Designing a small protein binder for bacterial serine acetyltransferase

Target, serine acetyltransferase: MAEYKIHPTAVVDDNVEIGKGSSVWHFSHIQPGAKIGEKCTLGQNVNVANNVVIGNFCKIQNNVSIYEGVTLEDYVFCGPSMVFTNILLPKCKYPQRGAEFYINTLVKEGASIGANATIVCGITVGKHCLIGAGAVVVKDVPDYALVVGNPGRIIGWVSEAGTRLEFDQNEIAHCSKSEKSYKMENGIVKEIN

Starting binder: GKLSPEKLEEFQEYKEEYEEMVQDEEEMYEAVGGNNPEQKRLFEQAMKQMEREFQEEAKEYFS

Co-folded model of the target and the binder:
């Protein structure tokens, strides 16, 4: 497998790990201690803060900053200009400095975050969920949920392949694109095959 | 000439990754559903910005 590629205008600091097949494009900055998995694509002007862990097969589009406290699992998509935060109540006159003030955010495998969406820190973004463009997400997102709006609200469910799920009388939905089925129980969606 | 084989290969990789990202955004927009004017506007704005950014860097390969 080929090594990773770094565009000459990007800056990669000491003590960074980048997996094979990953690309880092124009003007991006990867800070010390960051770990980026295999076959990721980081677009232009992407910032990866100290000690951030990004899994494999992630796509981070232009103008995204991934602050310390944020963790991305495998196959996460971050749309252009989407926003993470890591301090819930920042105040310039009363500074909160140091990693002990950073509020954690976990983005689970396969989640897709649309352009210009905002993820308020301290939540879990569920696996294979889809967050629409411009959404402002202020609470946990269930697995497979489709969320839009400000504040974010669930308007449906999607398969891991991004296809809208329609549940039948037995609360089962089938996605022909991935050939997998899903079951809804008490507001929770799970893959069953 | 001005565009070496290495630069041409780099540009093709850049272009392919850009096109994949555009396709990913289109698929996300379609999943929200077609009758959402706010999502259409936001999607179109994001795509126009990505295209401007791509074209700006693309021309540096051929200048």
């Amino acid at each position: 497998m080929a090594e990773y590629k770094i565009h000459p205008t990007a800056v990669v600091d000491d003590n960074v790990e980048i997996g094979k097949g990953s690309s880092v494009w124009h003007f991006s900055h990867i800070q010390p201690g960051a770990k980026i998995g295999e076959k990721c694509t980081l677009g232009q002007n992407v910032n990866v803060a100290n000690n951030v862990v990004i899994g494999n097969f992630c796509k981070i589009q232009n103008n995204v900053s991934i602050y310390e406290g944020v963790t991305l699992e495998d196959y996460v998509f971050c749309g252009p200009s989407m926003v993470f935060t890591n301090i819930l109540l920042p105040k310039c006159k009363y500074p909160q400095r140091g990693a002990e003030f950073y509020i954690n955010t976990l983005v689970k495998e396969g989640a897709s975050i649309g352009a210009n969406a905002t993820i308020v820190c301290g939540i879990t973004v569920g696996k294979h969920c889809l967050i629409g463009a411009g959404a402002v997400v202020v609470k946990d997102v269930p697995d497979y949920a489709l969320v839009v709006g400000n504040p974010g609200r669930i308007i449906g469910w999607v398969s891991e392949a991004g296809t809208r799920l329609e549940f039948d009388q037995n609360e089962i939905a089938h996605c022909s694109k991935s050939e997998k089925s899903y079951k809804m129980e008490n507001g929770i969606v799970k893959e069953i095959n | 000439g001005k565009l070496s084989p290495e630069k041409l290969e780099e540009f093709q990789e850049y272009k392919e990754e850009y096109e994949e990202m555009v396709q990913d955004e289109e698929e996300m927009y379609e999943a929200v559903g077609g009758n959402n004017p706010e999502q259409k506007r936001l999607f179109e704005q994001a795509m126009k910005q990505m295209e401007r950014e791509f074209q700006e860097e693309a021309k540096e390969y051929f200048s």

Every structure and outcome here is a computer prediction, and none has been tested in the laboratory.

Variant 1. The binder's Tyr14 rests against the target's Trp25 and His26 and hydrogen-bonds to Gln44, while the binder's Ala31 makes a backbone hydrogen bond to the target's Arg164. Does Tyr14Leu/Ala31Asp damage the interface? Prediction: yes, binding likely suffers badly. No reliable bound structure emerges. Leucine lacks tyrosine's ring and hydroxyl, and aspartate puts a charge near the target's oily Leu130, so either could be responsible. The starting design remains the incumbent, the best design so far.

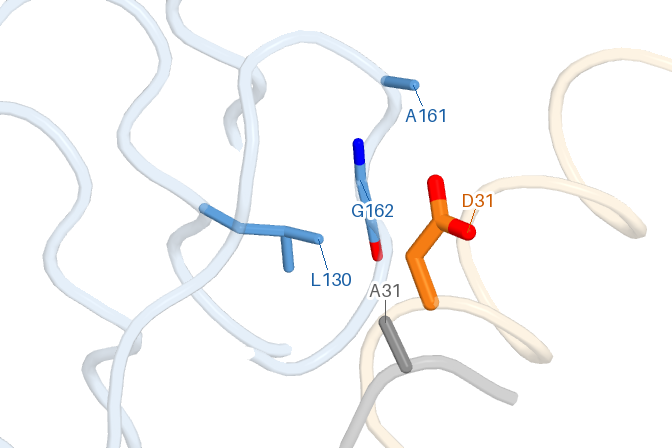
Ala31Asp, with the old side chain gray, the new one orange and the target's Leu130, Ala161 and Gly162 blue. These views use one predicted model apiece and draw its polar contacts as dashes; the description keeps to bonds found in a majority of the models.

Variant 2. The binder's Ala46 only grazes the target's Pro80, Ala115 and Asn116, and its Phe54 grazes Gln44. Would swapping the incumbent for Ala46Met/Phe54Glu improve our hit? Prediction: no, a major setback. The complex cannot be modelled with confidence. Methionine may crowd a space suited to alanine, or losing phenylalanine may loosen the binder's own packing.

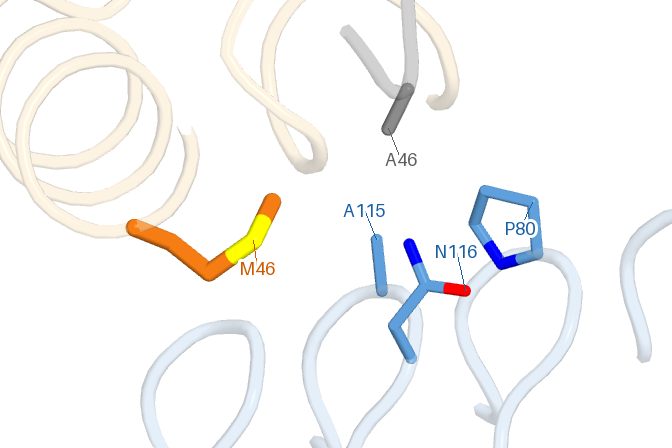
Ala46Met, overlaid on the earlier design's pose, with the target's Pro80, Ala115 and Asn116.

Variant 3. The binder's Glu20 forms a salt bridge with the target's Lys59, and its Ala31 backbone bonds to Arg164. True or false: Glu20Gln/Ala31Ile strengthens binding. Prediction: false; binding is essentially unchanged. Gln20 gives up the salt bridge, while Ile31 trades the backbone bond for contact with the target's Leu130 and Gly162. Gains and losses may cancel, or these contacts may matter little. The incumbent stays.

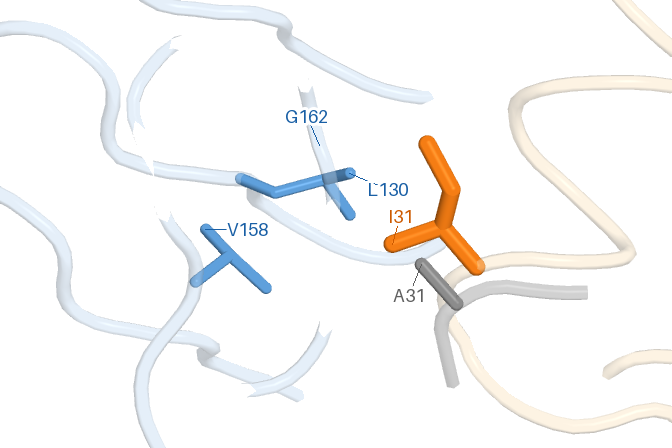
Ala31Ile beside the target's Leu130, Val158 and Gly162.

Variant 4. The binder's Met21 lies against the target's Thr41 and Gln61, with a backbone hydrogen bond to the latter. Its Glu53 hydrogen-bonds to the target's Gln44, Asn62 and Asn63. Does Met21Phe/Glu53Arg harm the interface? Prediction: yes, binding likely suffers severely. No dependable pose is found. A rigid ring may fit poorly among these polar groups, and arginine cannot accept hydrogen bonds as glutamate does.

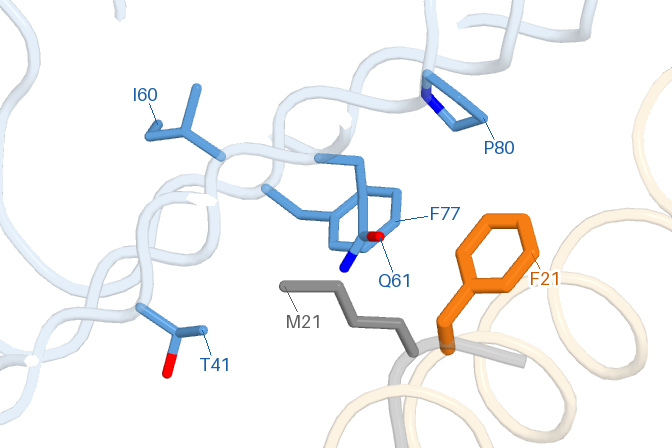
Met21Phe among the target's Thr41, Ile60, Gln61, Phe77 and Pro80.

Variant 5. The binder's Met21 contacts the target's Thr41 and Gln61, and its Glu57 leans on His26 and Phe27. Would Met21Gln/Glu57Arg be a better hit than the incumbent? Prediction: yes, an improvement. Gln21 hydrogen-bonds to the target's Gln61 and Asn62, suggesting that an amide suits this polar patch. Arg57 keeps both ring contacts and adds a hydrogen bond to the target's Gln44. Either could supply the gain, and both carry forward in the new incumbent.

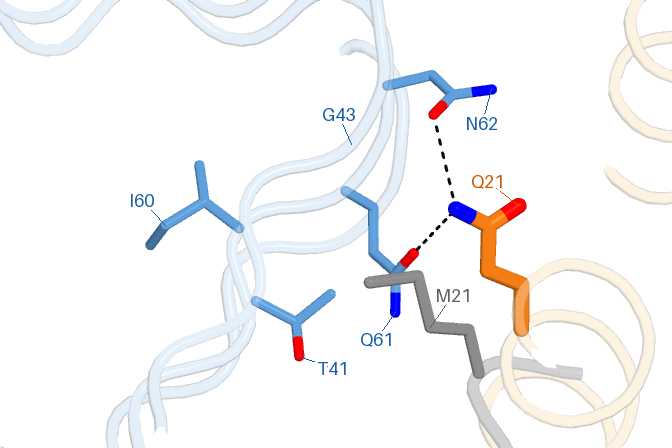
Met21Gln with the target's Thr41, Gly43, Ile60, Gln61 and Asn62.

Variant 6. The binder's Met28 nestles against the target's Phe77, Ser112 and Leu130, and its Glu53 bonds to Asn62 and Asn63. True or false: Met28Phe/Glu53Asn tightens binding. Prediction: false; binding gets weaker. Phe28 touches more of the target, adding Ile113, Gly114 and Gly132, but Asn53 bonds to Gln44 in place of the asparagines. The lost bonds may outweigh the extra packing, or the ring may fit less comfortably than flexible methionine.

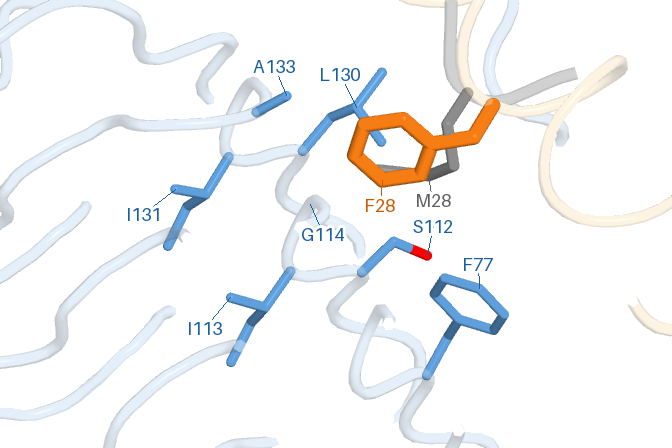
Met28Phe with the target's Phe77, Ser112, Ile113, Gly114, Leu130, Ile131 and Ala133.

Variant 7. The binder's Glu53 bonds to the target's Asn62 and Asn63, while its Glu60 has no lasting partner on the target. Does Glu53Asp/Glu60Tyr damage the interface? Prediction: no, binding likely holds, with no gain to displace the incumbent. The shorter Asp53 only brushes the asparagines, Tyr60 finds no partner, and the binder's Tyr14 regains its bond to the target's Gln44. Keeping an acid at 53 may matter more than keeping its exact bonds.

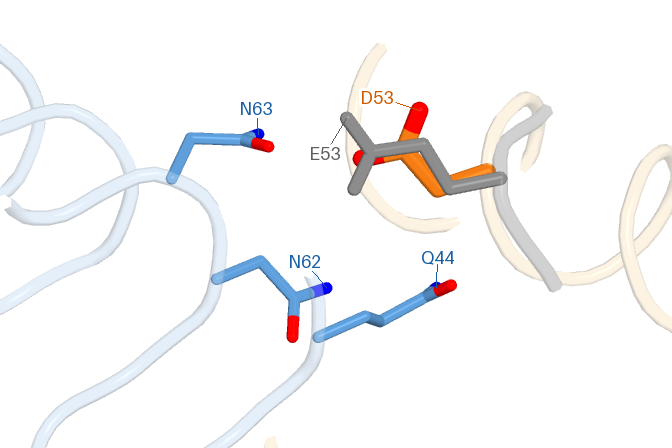
Glu53Asp facing the target's Gln44, Asn62 and Asn63.

Variant 8. The binder's Tyr14 sits against the target's Trp25 and His26, its Glu25 against Pro80, and its Leu42 against Ala133. Would switching to Tyr14Pro/Glu25Ile/Leu42Tyr improve our hit? Prediction: no, a setback. Ile25 still meets the target's Pro80 and Tyr42 additionally reaches Asn116 and Gly134, but Pro14 loses His26. Proline also disrupts helices, making it a plausible, though unproven, cause.

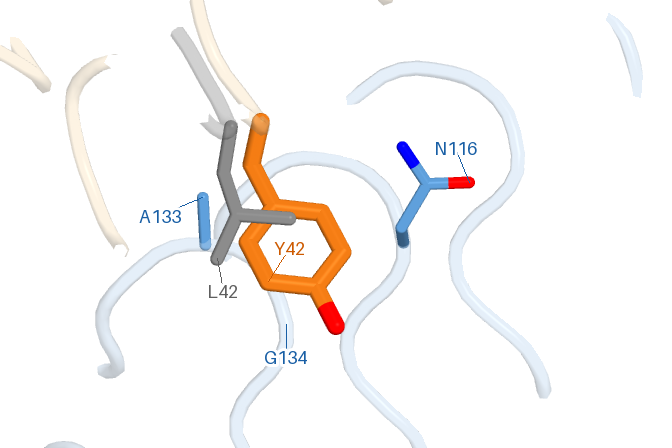
Leu42Tyr near the target's Asn116, Ala133 and Gly134.

Variant 9. The binder's Glu13 forms a salt bridge with the target's Lys5 and touches Trp25, while its Glu20 now only skims Lys59. True or false: Glu13Gln/Glu20Trp strengthens binding. Prediction: false; binding gets much weaker. Gln13 hydrogen-bonds to Lys5 but leaves Trp25, and Trp20 makes no stable contact. Removing acids near the target's lysines may contribute, but these modest contact changes do not explain so large a drop.

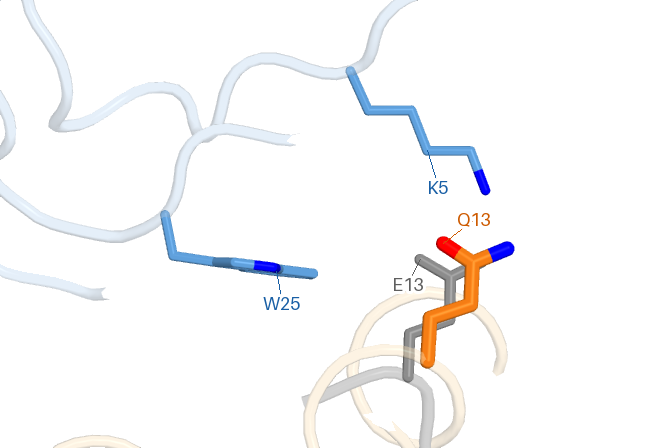
Glu13Gln beside the target's Lys5 and Trp25.

Variant 10. The binder's Glu13 engages the target's Lys5 and Trp25, its Met28 meets Phe77, Ser112 and Leu130, and its Glu53 bonds to Asn62 and Asn63. Does Glu13Leu/Met28Leu/Glu53Arg hurt the interface? Prediction: yes, binding likely suffers greatly. No trustworthy pose results. Arg53 also appeared in variant 4, which casts suspicion on the charge reversal, although neither variant isolates it.

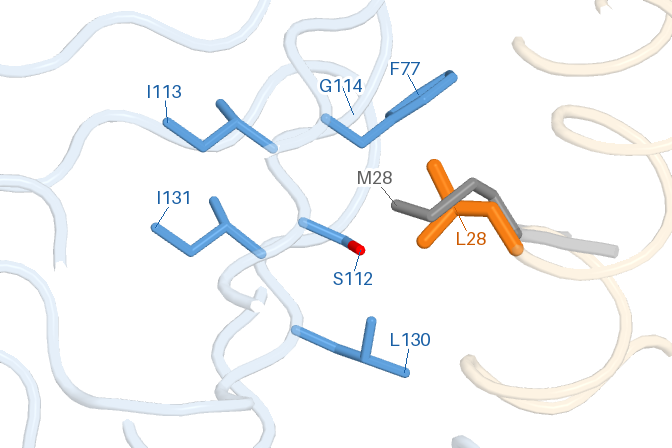
Met28Leu with the target's Phe77, Ser112, Ile113, Gly114, Leu130 and Ile131.

Variant 11. The binder's Gln39 contacts the target's Gly132 and Val148 and hydrogen-bonds to the Ala133 backbone. The binder's Tyr61 lightly touches the target's His7 and His26. Would replacing the incumbent with Gln39Ser/Tyr61Thr improve our hit? Prediction: no, a large setback. Ser39 hardly reaches Ala133, and Thr61 has no lasting contact. Serine is probably too short to make the backbone bond, though losing the tyrosine may also count.

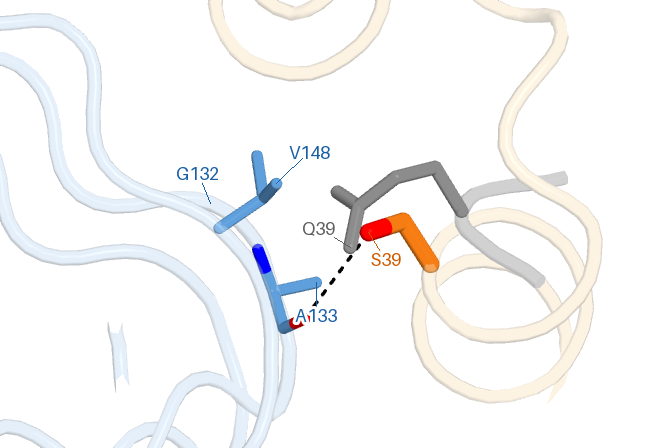
Gln39Ser near the target's Gly132, Ala133 and Val148.

Variant 12. The binder's Glu17 lies against the target's Trp25, its Val32 backbone bonds to Arg164, and its Glu53 bonds to Asn62 and Asn63. True or false: Glu17Ile/Val32Thr/Glu53Tyr improves binding. Prediction: false; binding weakens. Ile17 adds contact with the target's Thr41, Thr32 trades Arg164 for Val148, and Tyr53 rests on the asparagines without bonding. Losing the acid at 53 may be costly, and isoleucine and threonine, which branch near the backbone, may destabilize the helix.

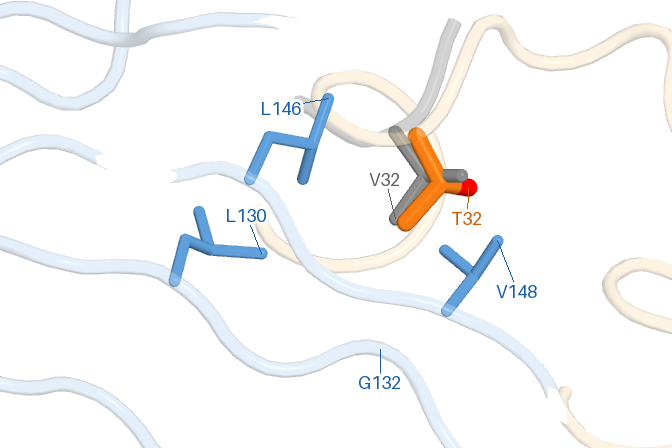
Val32Thr among the target's Leu130, Gly132, Leu146 and Val148.

Variant 13. The binder's Tyr14 touches the target's Trp25 and His26, and its Glu25 touches Pro80. Does Tyr14Leu/Glu25Pro damage the interface? Prediction: yes, binding likely suffers badly. The modelled placement is unreliable. Leu14 recurs from variant 1, hinting that the aromatic ring matters, but a proline inside the first helix could be enough by itself.

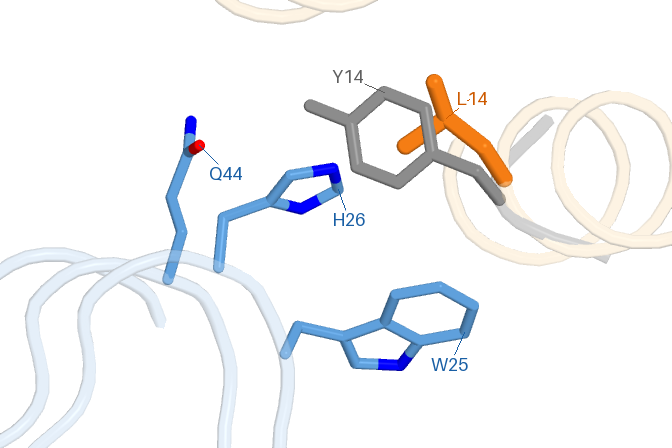
Tyr14Leu, overlaid on the earlier design's pose, with the target's Trp25, His26 and Gln44.

Variant 14. The binder's Glu19 has no regular contact with the target, while its Arg57 leans on the target's His26 and Phe27 and bonds to Gln44. Would swapping in Glu19Arg/Arg57Ile improve our hit? Prediction: yes, an improvement. Ile57 keeps both ring contacts, and the binder's Tyr14 takes over bonding to Gln44. A nonpolar side chain plausibly suits those rings, although Arg19, still without a target partner, could help indirectly. This becomes the incumbent.

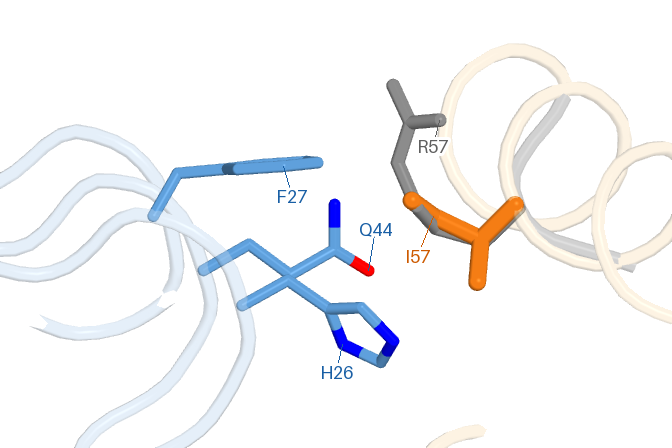
Arg57Ile beside the target's His26, Phe27 and Gln44.

Variant 15. The binder's Glu17 rests on the target's Trp25, its Met50 rests on Pro80, and its Glu56 has no consistent partner. True or false: Glu17Met/Met50Leu/Glu56Ala strengthens binding. Prediction: true, binding improves. Met17 and Leu50 keep the same partners, Ala56 stays clear, and the binder's Glu13 regains contact with Trp25. Methionine may cover tryptophan better than a charged group does, and alanine favors helices, but the contacts single out no cause. All three join the incumbent.

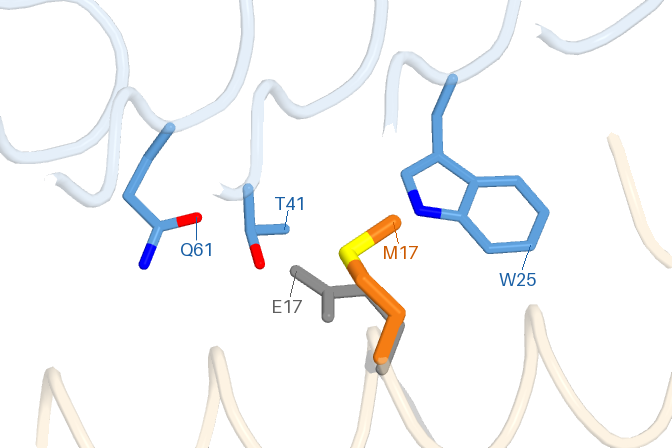
Glu17Met with the target's Trp25, Thr41 and Gln61.

Variant 16. The binder's Glu13 pairs with the target's Lys5 and touches Trp25, while its Val32 now just skirts Leu130, Gly132, Leu146, Val148 and Arg164. Does Glu13Gly/Val32Met damage the interface? Prediction: no, binding likely holds. Gly13 loses the salt bridge, while Met32 settles against Leu130, Gly132 and Leu146. Either the bridge is dispensable or the new hydrophobic packing compensates. The incumbent is retained.

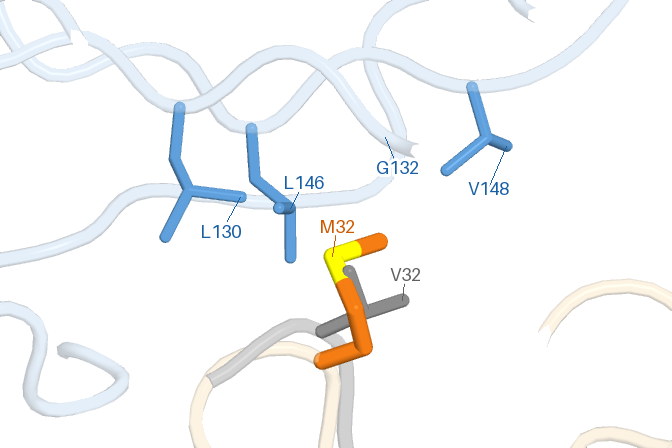
Val32Met among the target's Leu130, Gly132, Leu146 and Val148.

Variant 17. The binder's Glu13 contacts the target's Lys5 and Trp25, its Met17 also meets Trp25, and its Met28 meets Phe77, Ser112 and Leu130. Would Glu13Ile/Met17Val/Met28Asn make a better hit? Prediction: no, a severe setback. Ile13 and Val17 still touch Trp25, but the salt bridge goes and Asn28 is only loosely in contact. Short, polar asparagine probably suits this largely hydrophobic patch poorly, and the branched newcomers may weaken the helix.

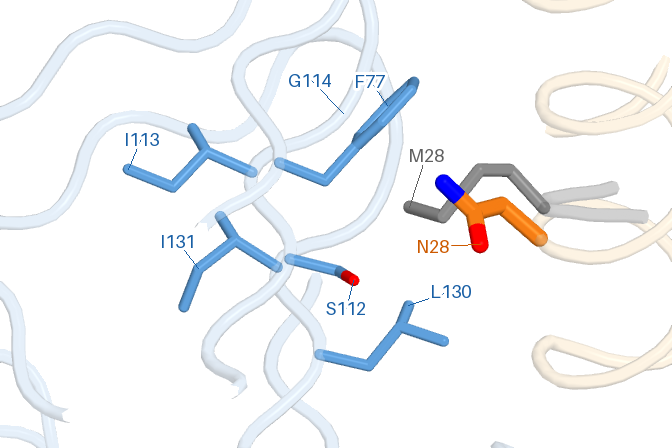
Met28Asn with the target's Phe77, Ser112, Ile113, Gly114, Leu130 and Ile131.

Variant 18. The binder's Asp24 forms a salt bridge with the target's Lys59, hydrogen-bonds to Gln61 and touches Phe77. The binder's Tyr61 brushes the target's His7 and His26. True or false: Asp24Ile/Tyr61Arg strengthens binding. Prediction: false; binding gets far weaker. Ile24 still touches Lys59 and Phe77 but makes neither polar bond, and Arg61 meets the target's Phe27. The binder's Glu20 picks up a bridge to Lys59, apparently without making up the loss. Losing Asp24 is a likely cause, though replacing Tyr61 also accompanied the drop in variant 11.

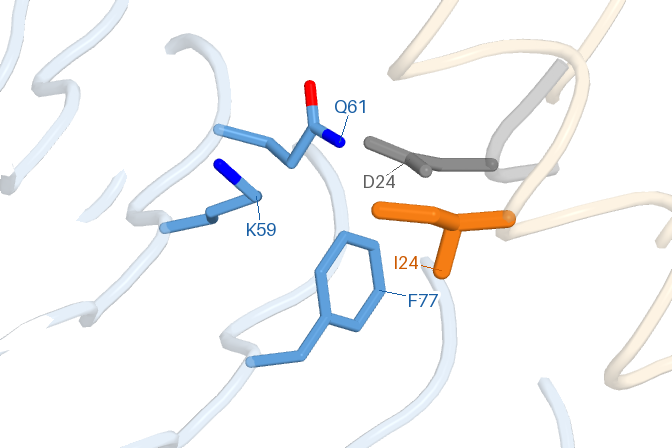
Asp24Ile with the target's Lys59, Gln61 and Phe77.

The best design overall is variant 15, which carries Glu17Met/Glu19Arg/Met21Gln/Met50Leu/Glu56Ala/Glu57Ile relative to the start. It is predicted to bind far better, with a confidently modelled interface.

Final binder: GKLSPEKLEEFQEYKEMYREQVQDEEEMYEAVGGNNPEQKRLFEQAMKQLEREFQAIAKEYFS

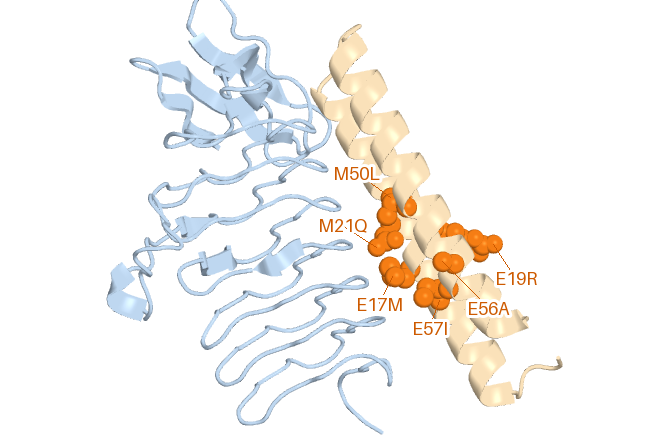
The whole final complex, with the target pale blue, the binder pale orange and side chains that differ from the start as orange spheres.

Because substitutions always came in groups, preferences at single positions are inferences. The predictions favor nonpolar cover for the target's rings: the binder's Tyr14 and Met17 on Trp25, Tyr14 and Ile57 around His26 and Phe27, Leu50 on Pro80, and flexible Met28 against Phe77 and Leu130.

For the target's polar groups, they favor matching partners on the binder: Gln21 for Gln61 and Asn62, Asp24 for Lys59, an acid at 53 near Asn62 and Asn63, and Gln39, long enough to reach the Ala133 backbone. The binder's Glu13 bridge to the target's Lys5 appears more negotiable.

The predictions discourage helix prolines, arginine at binder position 53, bulky rings at 20, 21 or 28, shorter side chains at 28 or 39, and replacing Tyr14, Asp24 or Tyr61. Added contact alone is a poor guide, since several variants touch new parts of the target yet are predicted to bind more weakly.